# Side-chain changes in a nanobody against endoribonuclease YoeB

The site on endoribonuclease YoeB poses a mixed chemical problem: nonpolar side chains on its strands and loops lie among charged and polar groups, and a binder has to accommodate both. The binder here is a 120-residue nanobody. All structures and binding effects are computed with a model rather than measured.

Target sequence: MNKVFTDIAWEDYLYWQTTDKKVLKKIHELIKDIERHGNEGLGKPEPLKYELEGLWSRRITPEHRLIYKFDDENIYILQCRGHYD

Starting nanobody: EVQLLESGGGEVQPGGSLRLSCAASGFTLSLYHMSWYRQAPGKQREWVSVIVLFGTINYAESVKGRFTISRDNAKNTLYLQMSSLRAEDTAVYYCARSNLRGLSPEPLSWGQGTLVTVKP

Here is the predicted structure of the unmutated complex.
């Protein structure tokens, strides 16, 4: 499947590339798991609510989340740094 | 300079329709989450609708089925088609730009607002 990053998600990705490669490796694992299992699996997948309904979250670390959605062709990465609480 | 300019407000009878427009400049509208908010006199500003990046669209329960958010990327413009309007829809409507960092509900930028008055 194609991986489609927003500008914000791409900035987050580059931040991890220079700051903490363990976090980057976790992000790669989560993306592969989404491709294989959809909204079930690693990182405690949770649906978002209200204005963000239709998007999902997976835990990268206690402080950081991967925010995403997917269809039959693409995985869309909206954010991969920061916490939504 | 980021600017959001709403238009299309006015007076309408109950059950009527209006189409609000929000012309964006200084940024590419399709690269941000775009939303509509409204503020009735004496009340807190409340969320109405959002179009999230990659096409996810959500509505507040009070407007679901009556309002339709859309955008025209070529014109860099956000729309809100309102139908079956009710007295409680009377408010100043604001266009807002936000990003999804931390799922913050607070928009980064606001328009000046456009007044919608639904006659009693």
């Amino acid at each position: 499947m194609n991986k489609v990053f927003t500008d914000i998600a791409w900035e987050d990705y580059l931040y991890w590339q220079t700051t903490d490669k363990k976090v980057l490796k976790k992000i790669h694992e989560l993306i592969k798991d989404i491709e294989r299992h959809g909204n079930e699996g690693l990182g405690k997948p949770e649906p978002l609510k209200y204005e963000l309904e239709g998007l999902w979250s997976r835990r990268i670390t206690p402080e950081h989340r991967l925010i995403y959605k997917f269809d039959d062709e693409n995985i869309y990465i909206l954010q991969c740094r920061g916490h939504y609480d | 300079e980021v600017q959001l300019l709403e238009s299309g407000g006015g007076e309408v009878q109950p059950g009527g329709s209006l189409r609000l427009s929000c012309a964006a400049s200084g940024f590419t509208l399709s690269l941000y989450h775009m939303s509509w908010y409204r503020q009735a006199p004496g009340k807190q500003r409340e969320w109405v609708s959002v179009i999230v990046l990659f096409g996810t669209i959500n509505y507040a329960e009070s407007v679901k089925g009556r309002f339709t958010i859309s955008r025209d990327n070529a014109k860099n413009t956000l729309y809100l088609q309102m139908s079956s309007l009710r007295a409680e829809d009377t408010a100043v409507y604001y266009c807002a730009r936000s990003n999804l960092r931390g799922l913050s509900p607070e928009p980064l930028s606001w328009g000046q607002g456009t007044l919608v008055t639904v006659k009693p």

Residues are numbered sequentially along each chain, not by an antibody scheme. Each mutant is made from the running best, initially the starting nanobody, and compared with it.

Mutant 1. Carrying F54M in CDR2 and N99D in CDR3, the binder is predicted to attach far less firmly. Binder F54 rests against target V4, T6, Y76 and L78 and makes a backbone hydrogen bond to target K69, while binder N99 only grazes target I8. The mutant has no reliable pose, so neither change can be singled out, and both are dropped.

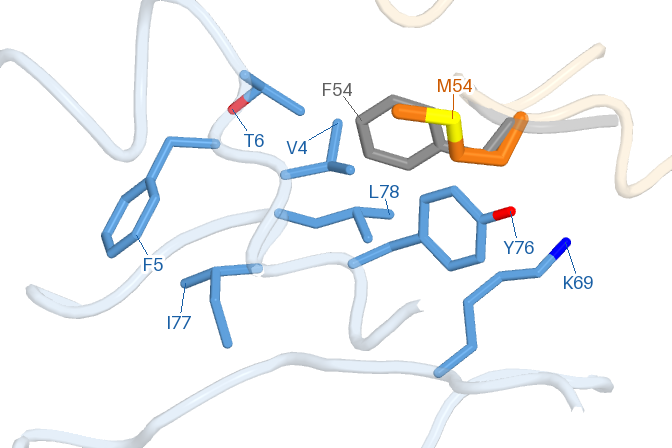
F54M beside target V4, T6, K69, Y76 and L78, with the old side chain gray, the new one orange and target residues blue. Here and below, any dashes link polar atoms that lie close in one sampled model; the description keeps to bonds found in a majority of the models.

Mutant 2. With N99R and R101Y in CDR3, binding is expected to fall far below the running best. Binder R101 forms a salt bridge with target D12, although it also lies near the like charge of target R81. Tyrosine cannot keep that bridge, and arginine at 99 may crowd target I8, but the new pose is too uncertain to confirm either cause. Neither change is kept.

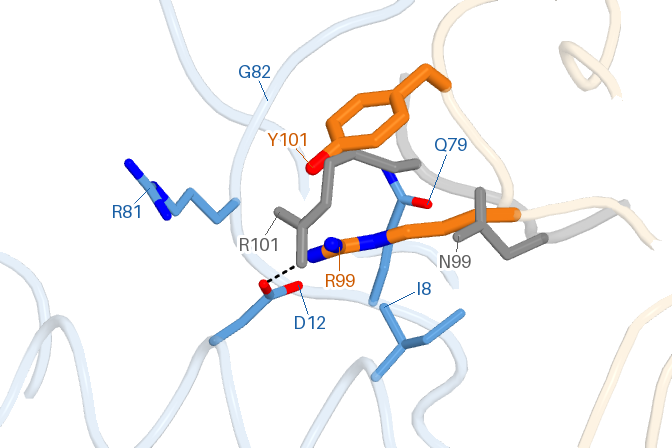
N99R and R101Y with target I8, D12, Q79 and R81.

Mutant 3. Under L100I in CDR3, predicted binding is essentially unaffected. Leucine contacts target L52 and L78, whereas isoleucine keeps only target L52. A new contact between binder P105 and target E51 may offset the loss. The running best keeps its leucine.

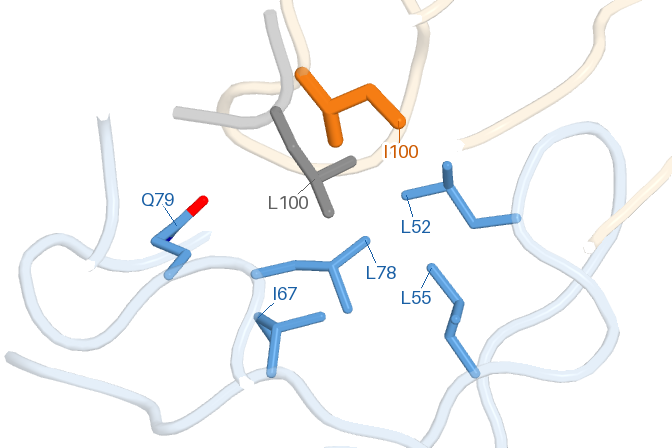
L100I with target L52, I67, L78 and Q79.

Mutant 4. When L100I and R101F are modeled together, the complex is destabilized, and no dependable pose emerges. Because L100I alone is neutral, R101F is the likelier cause, perhaps because phenylalanine cannot pair with an acid such as target D12. The pair is discarded.

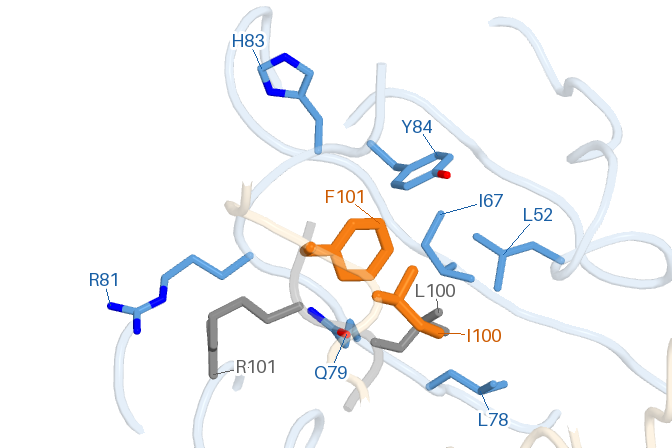
L100I and R101F with target L52, L78, R81 and H83.

Mutant 5. For L53F and F54Y in CDR2, the prediction is that binding deteriorates sharply. Binder L53 lies against target T6, beside the patch that binder F54 covers. A second ring or an added hydroxyl may fit poorly there, but the mutant cannot be placed with confidence. The starting nanobody remains the running best.

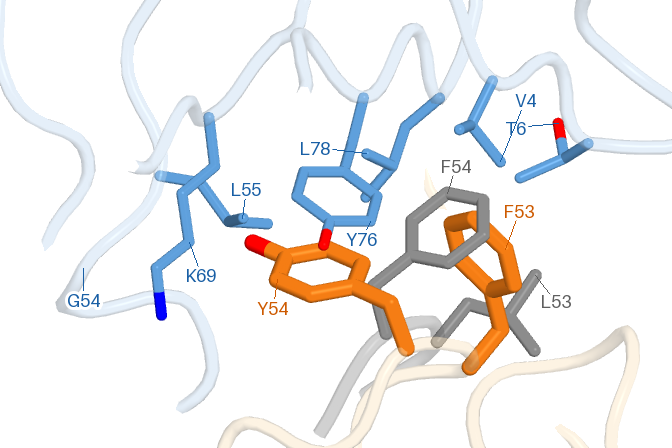
L53F and F54Y with target V4, T6, Y76 and L78.

Mutant 6. Carrying L31R in CDR1, the binder is predicted to attach more firmly. Leucine makes no lasting contact, whereas arginine forms a salt bridge with D7 on a target helix. Binder P105 also gains contact with target L52. The new charge pair plausibly explains the gain, and this mutant becomes the running best.

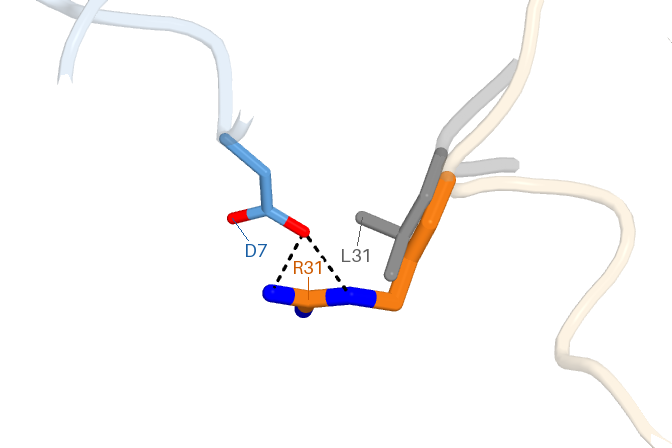
L31R with target D7.

Mutant 7. With P105L in CDR3, binding is expected to increase relative to the running best. Both side chains touch target E51 and L52, so the contact partners alone do not explain the difference. Leucine may cover them more fully or relax the loop backbone. P105L is carried forward with L31R.

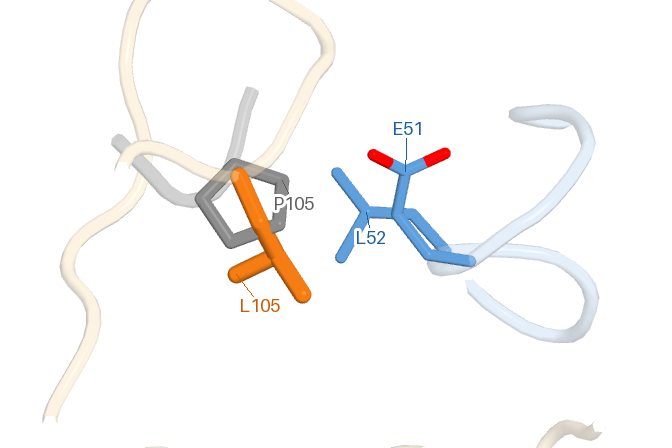
P105L with target E51 and L52.

Mutant 8. Under L105G, predicted binding is worse. Glycine has no side chain and gives up the packing against target E51 and L52. Binder R101 picks up a salt bridge to target D12 and a backbone hydrogen bond to target Q79, but also approaches the positive target R81. These shifts apparently do not repay the loss, and leucine stays.

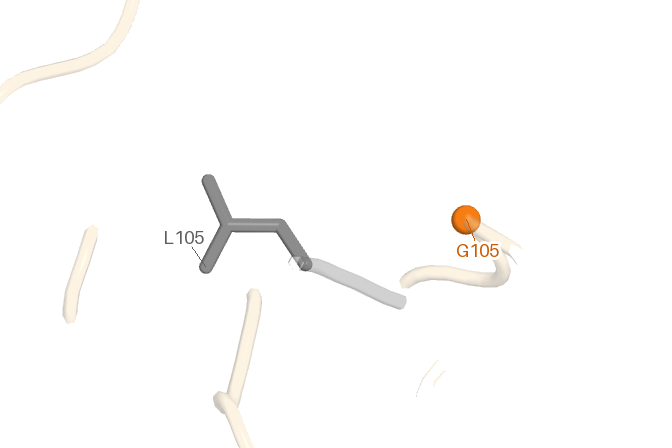
L105G, with the old binder laid onto the new pose and no target residue near enough to draw.

Mutant 9. When L105Y is modeled, the complex is strongly destabilized. Tyrosine loses leucine's contacts with target E51 and L52 and finds no stable replacement. Taken with proline and glycine, this suggests that the position suits a medium-sized aliphatic side chain. The change is rejected.

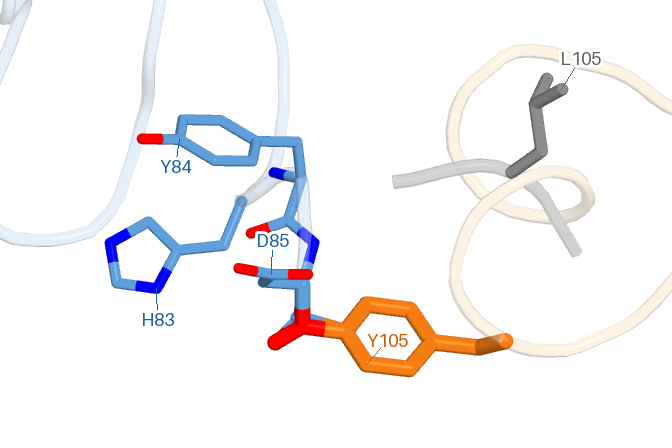
L105Y with target H83, Y84 and D85, the old binder laid onto the new pose.

Mutant 10. For N58D in CDR2, the prediction is that binding deteriorates sharply. Binder N58 sits against target E51 and E53 and hydrogen-bonds to their backbone. Aspartate has a similar shape, but lacks the amide donor and brings negative charge toward these glutamates. That may be why no reliable pose is found. Asparagine is retained.

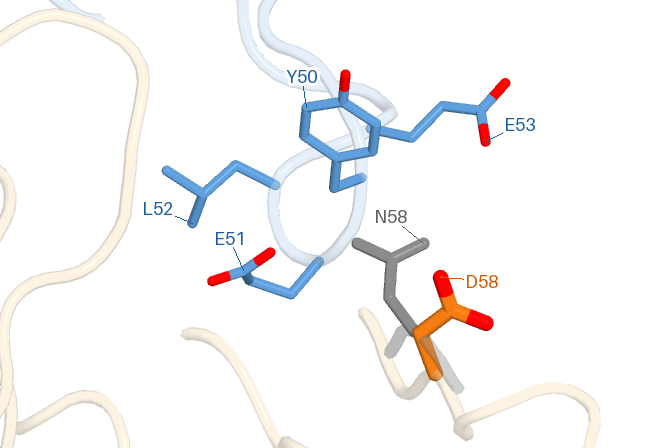
N58D with target Y50, E51, L52 and E53.

Mutant 11. Carrying R31K, the binder is predicted to attach about as firmly as before. Lysine preserves the salt bridge with target D7, which suggests that positive charge matters more here than the shape of the charged group. The running best keeps arginine.

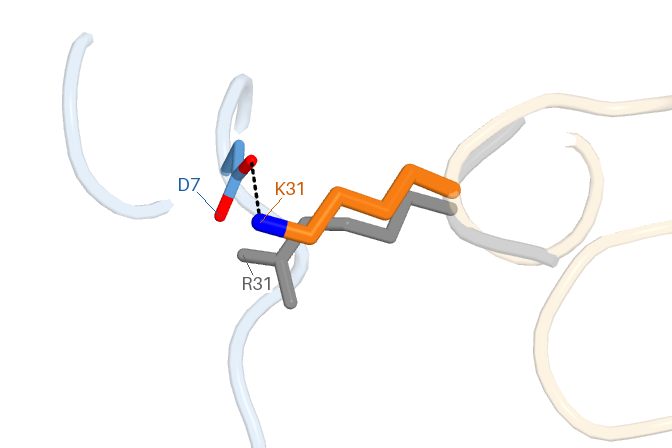
R31K with target D7.

Mutant 12. With N58R, binding is expected to decrease greatly. Arginine still touches target E51 and E53, forms a salt bridge with the latter and hydrogen-bonds to the backbone of target Y50. Binder G102 also gains a backbone hydrogen bond with target H83. However, asparagine's bonds to the backbone of target E51 and E53 are gone, and they appear to matter more than complementary charge. The change is dropped.

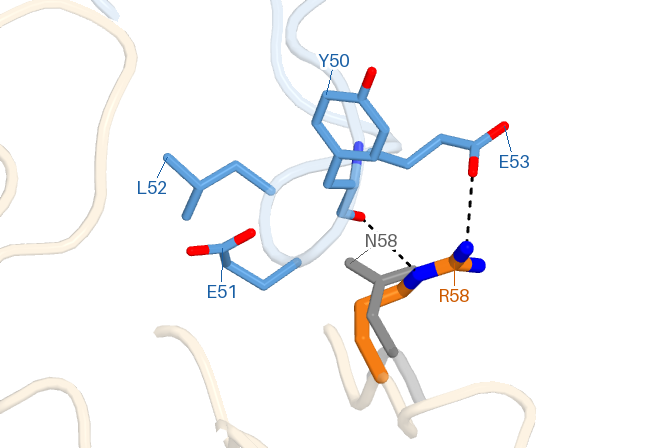
N58R with target Y50, E51, L52 and E53.

Mutant 13. Under F54V, predicted binding is worse. Valine contacts target K69, Y76 and L78, but loses target V4 and T6 and the backbone hydrogen bond to K69. Framework residue W47 of the binder gains contact with target Y50. Valine is probably too small to span the patch, and phenylalanine stays.

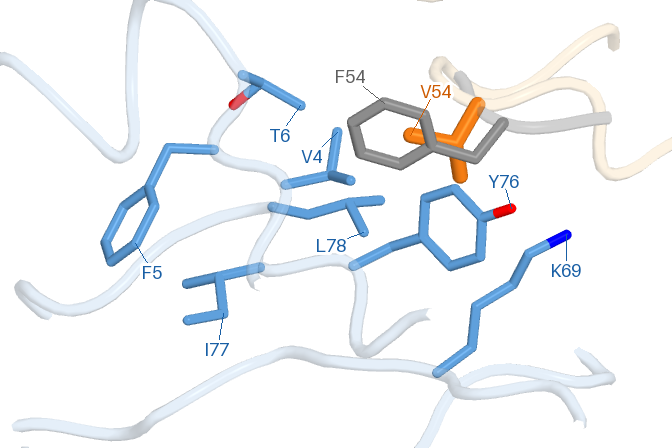
F54V with target V4, T6, K69, Y76 and L78.

Mutant 14. When L53P and L100T are modeled together, the complex is about as stable as before. Proline keeps the contact with target T6. In the running best, binder L100 touches target L52, I67, L78 and Q79; threonine keeps only L78, but hydrogen-bonds to that residue's backbone and to target T6. Binder R31, H33 and N99 gain packing against target D7, L52 and I8, respectively, while binder V50 loses target E51 and binder L105 loses target L52. Gains and losses seem to cancel, and neither change is adopted.

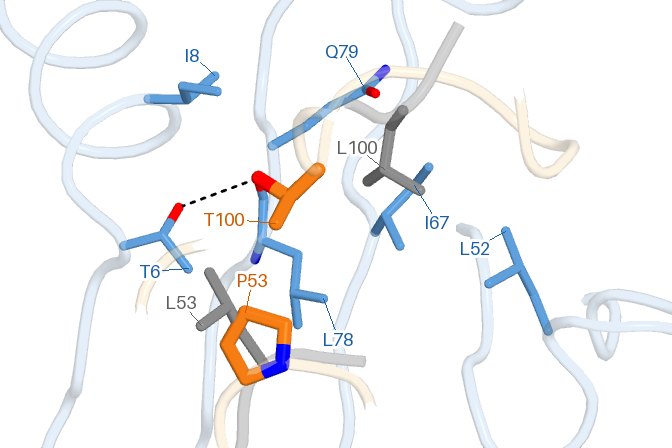
L53P and L100T with target T6, L52, I67, L78 and Q79.

Mutant 15. For L53D, the prediction is that binding deteriorates greatly. Aspartate touches target T6 just as leucine and proline do, so the contacts do not explain the result. One possibility is the cost of partly burying a charge that has no partner. Leucine is retained.

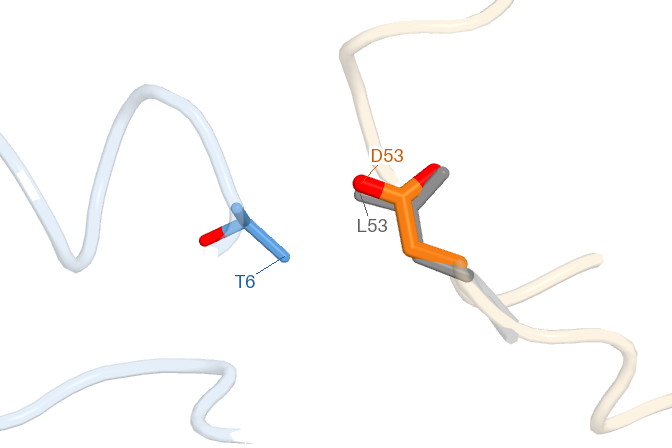
L53D with target T6.

Mutant 16. Carrying V52Y in CDR2, the binder is predicted to attach far less firmly. Valine only brushes target E51, L52, L55 and L78. Tyrosine settles against target L55 and L78 and hydrogen-bonds to the backbone of target E51. Around it, binder F54 trades target V4 and T6 for L55 and K69, binder V50 loses target E51, and binder N99 gains target I8. The large ring seems to displace its neighbors, and the change is rejected.

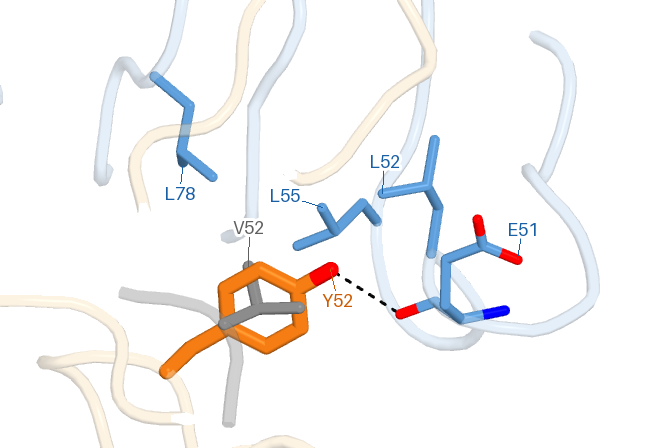
V52Y with target E51, L52, L55 and L78.

Mutant 17. With V52L and L100I, binding is expected to increase relative to the running best. Leucine at binder position 52 packs against target L52 and L55, which valine scarcely reaches. Binder I100 keeps target L52 and Q79, loses I67 and L78, and adds a backbone hydrogen bond to Q79. Binder R101 gains a salt bridge with target D85. Better filling at position 52 is a plausible cause, but neither change is tested alone in this background. Both are carried forward.

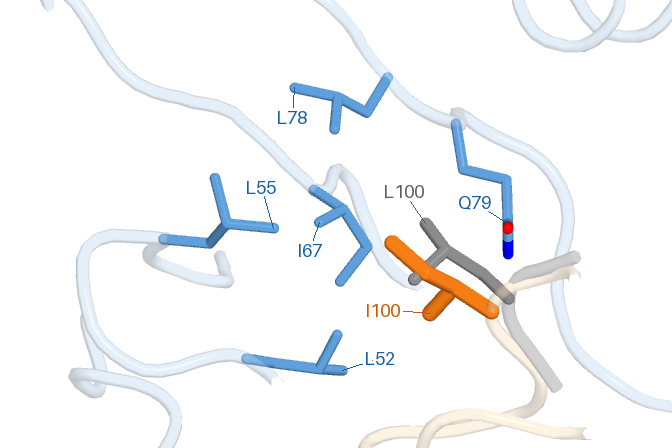
L100I with target L52, L55, I67, L78 and Q79.

The best design overall is mutant 17, which carries L31R, V52L, L100I and P105L. It is predicted to bind far better than the starting nanobody, and its interface is modeled with confidence.

Final nanobody: EVQLLESGGGEVQPGGSLRLSCAASGFTLSRYHMSWYRQAPGKQREWVSVILLFGTINYAESVKGRFTISRDNAKNTLYLQMSSLRAEDTAVYYCARSNIRGLSLEPLSWGQGTLVTVKP

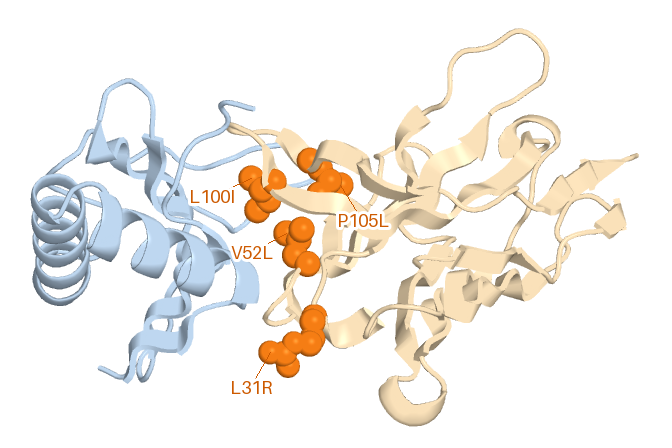
The whole final complex, with the target pale blue, the binder pale orange and the side chains that differ from the start as orange spheres.

Against this target, the predictions favor nonpolar side chains of closely matched size. Binder position 54 does best with phenylalanine, which spans target V4, T6, Y76 and L78. Leucines at binder positions 52 and 105 and isoleucine at 100 gather around target L52, although position 100 appears tolerant of alternatives. Binder W47, V50, L53 and L103 extend the packing.

The favored polar contacts are asparagine at binder position 58, bonded to the backbone of target E51 and E53, arginine or lysine at 31 facing target D7, and arginine at 101 within reach of a target acid. Binder T56 adds a hydrogen bond to target K69. The predictions disfavor tyrosine at binder positions 52 and 105, undersized side chains at 54 and 105, aspartate at 53, and either aspartate or arginine at 58, even when the replacement offers a new salt bridge.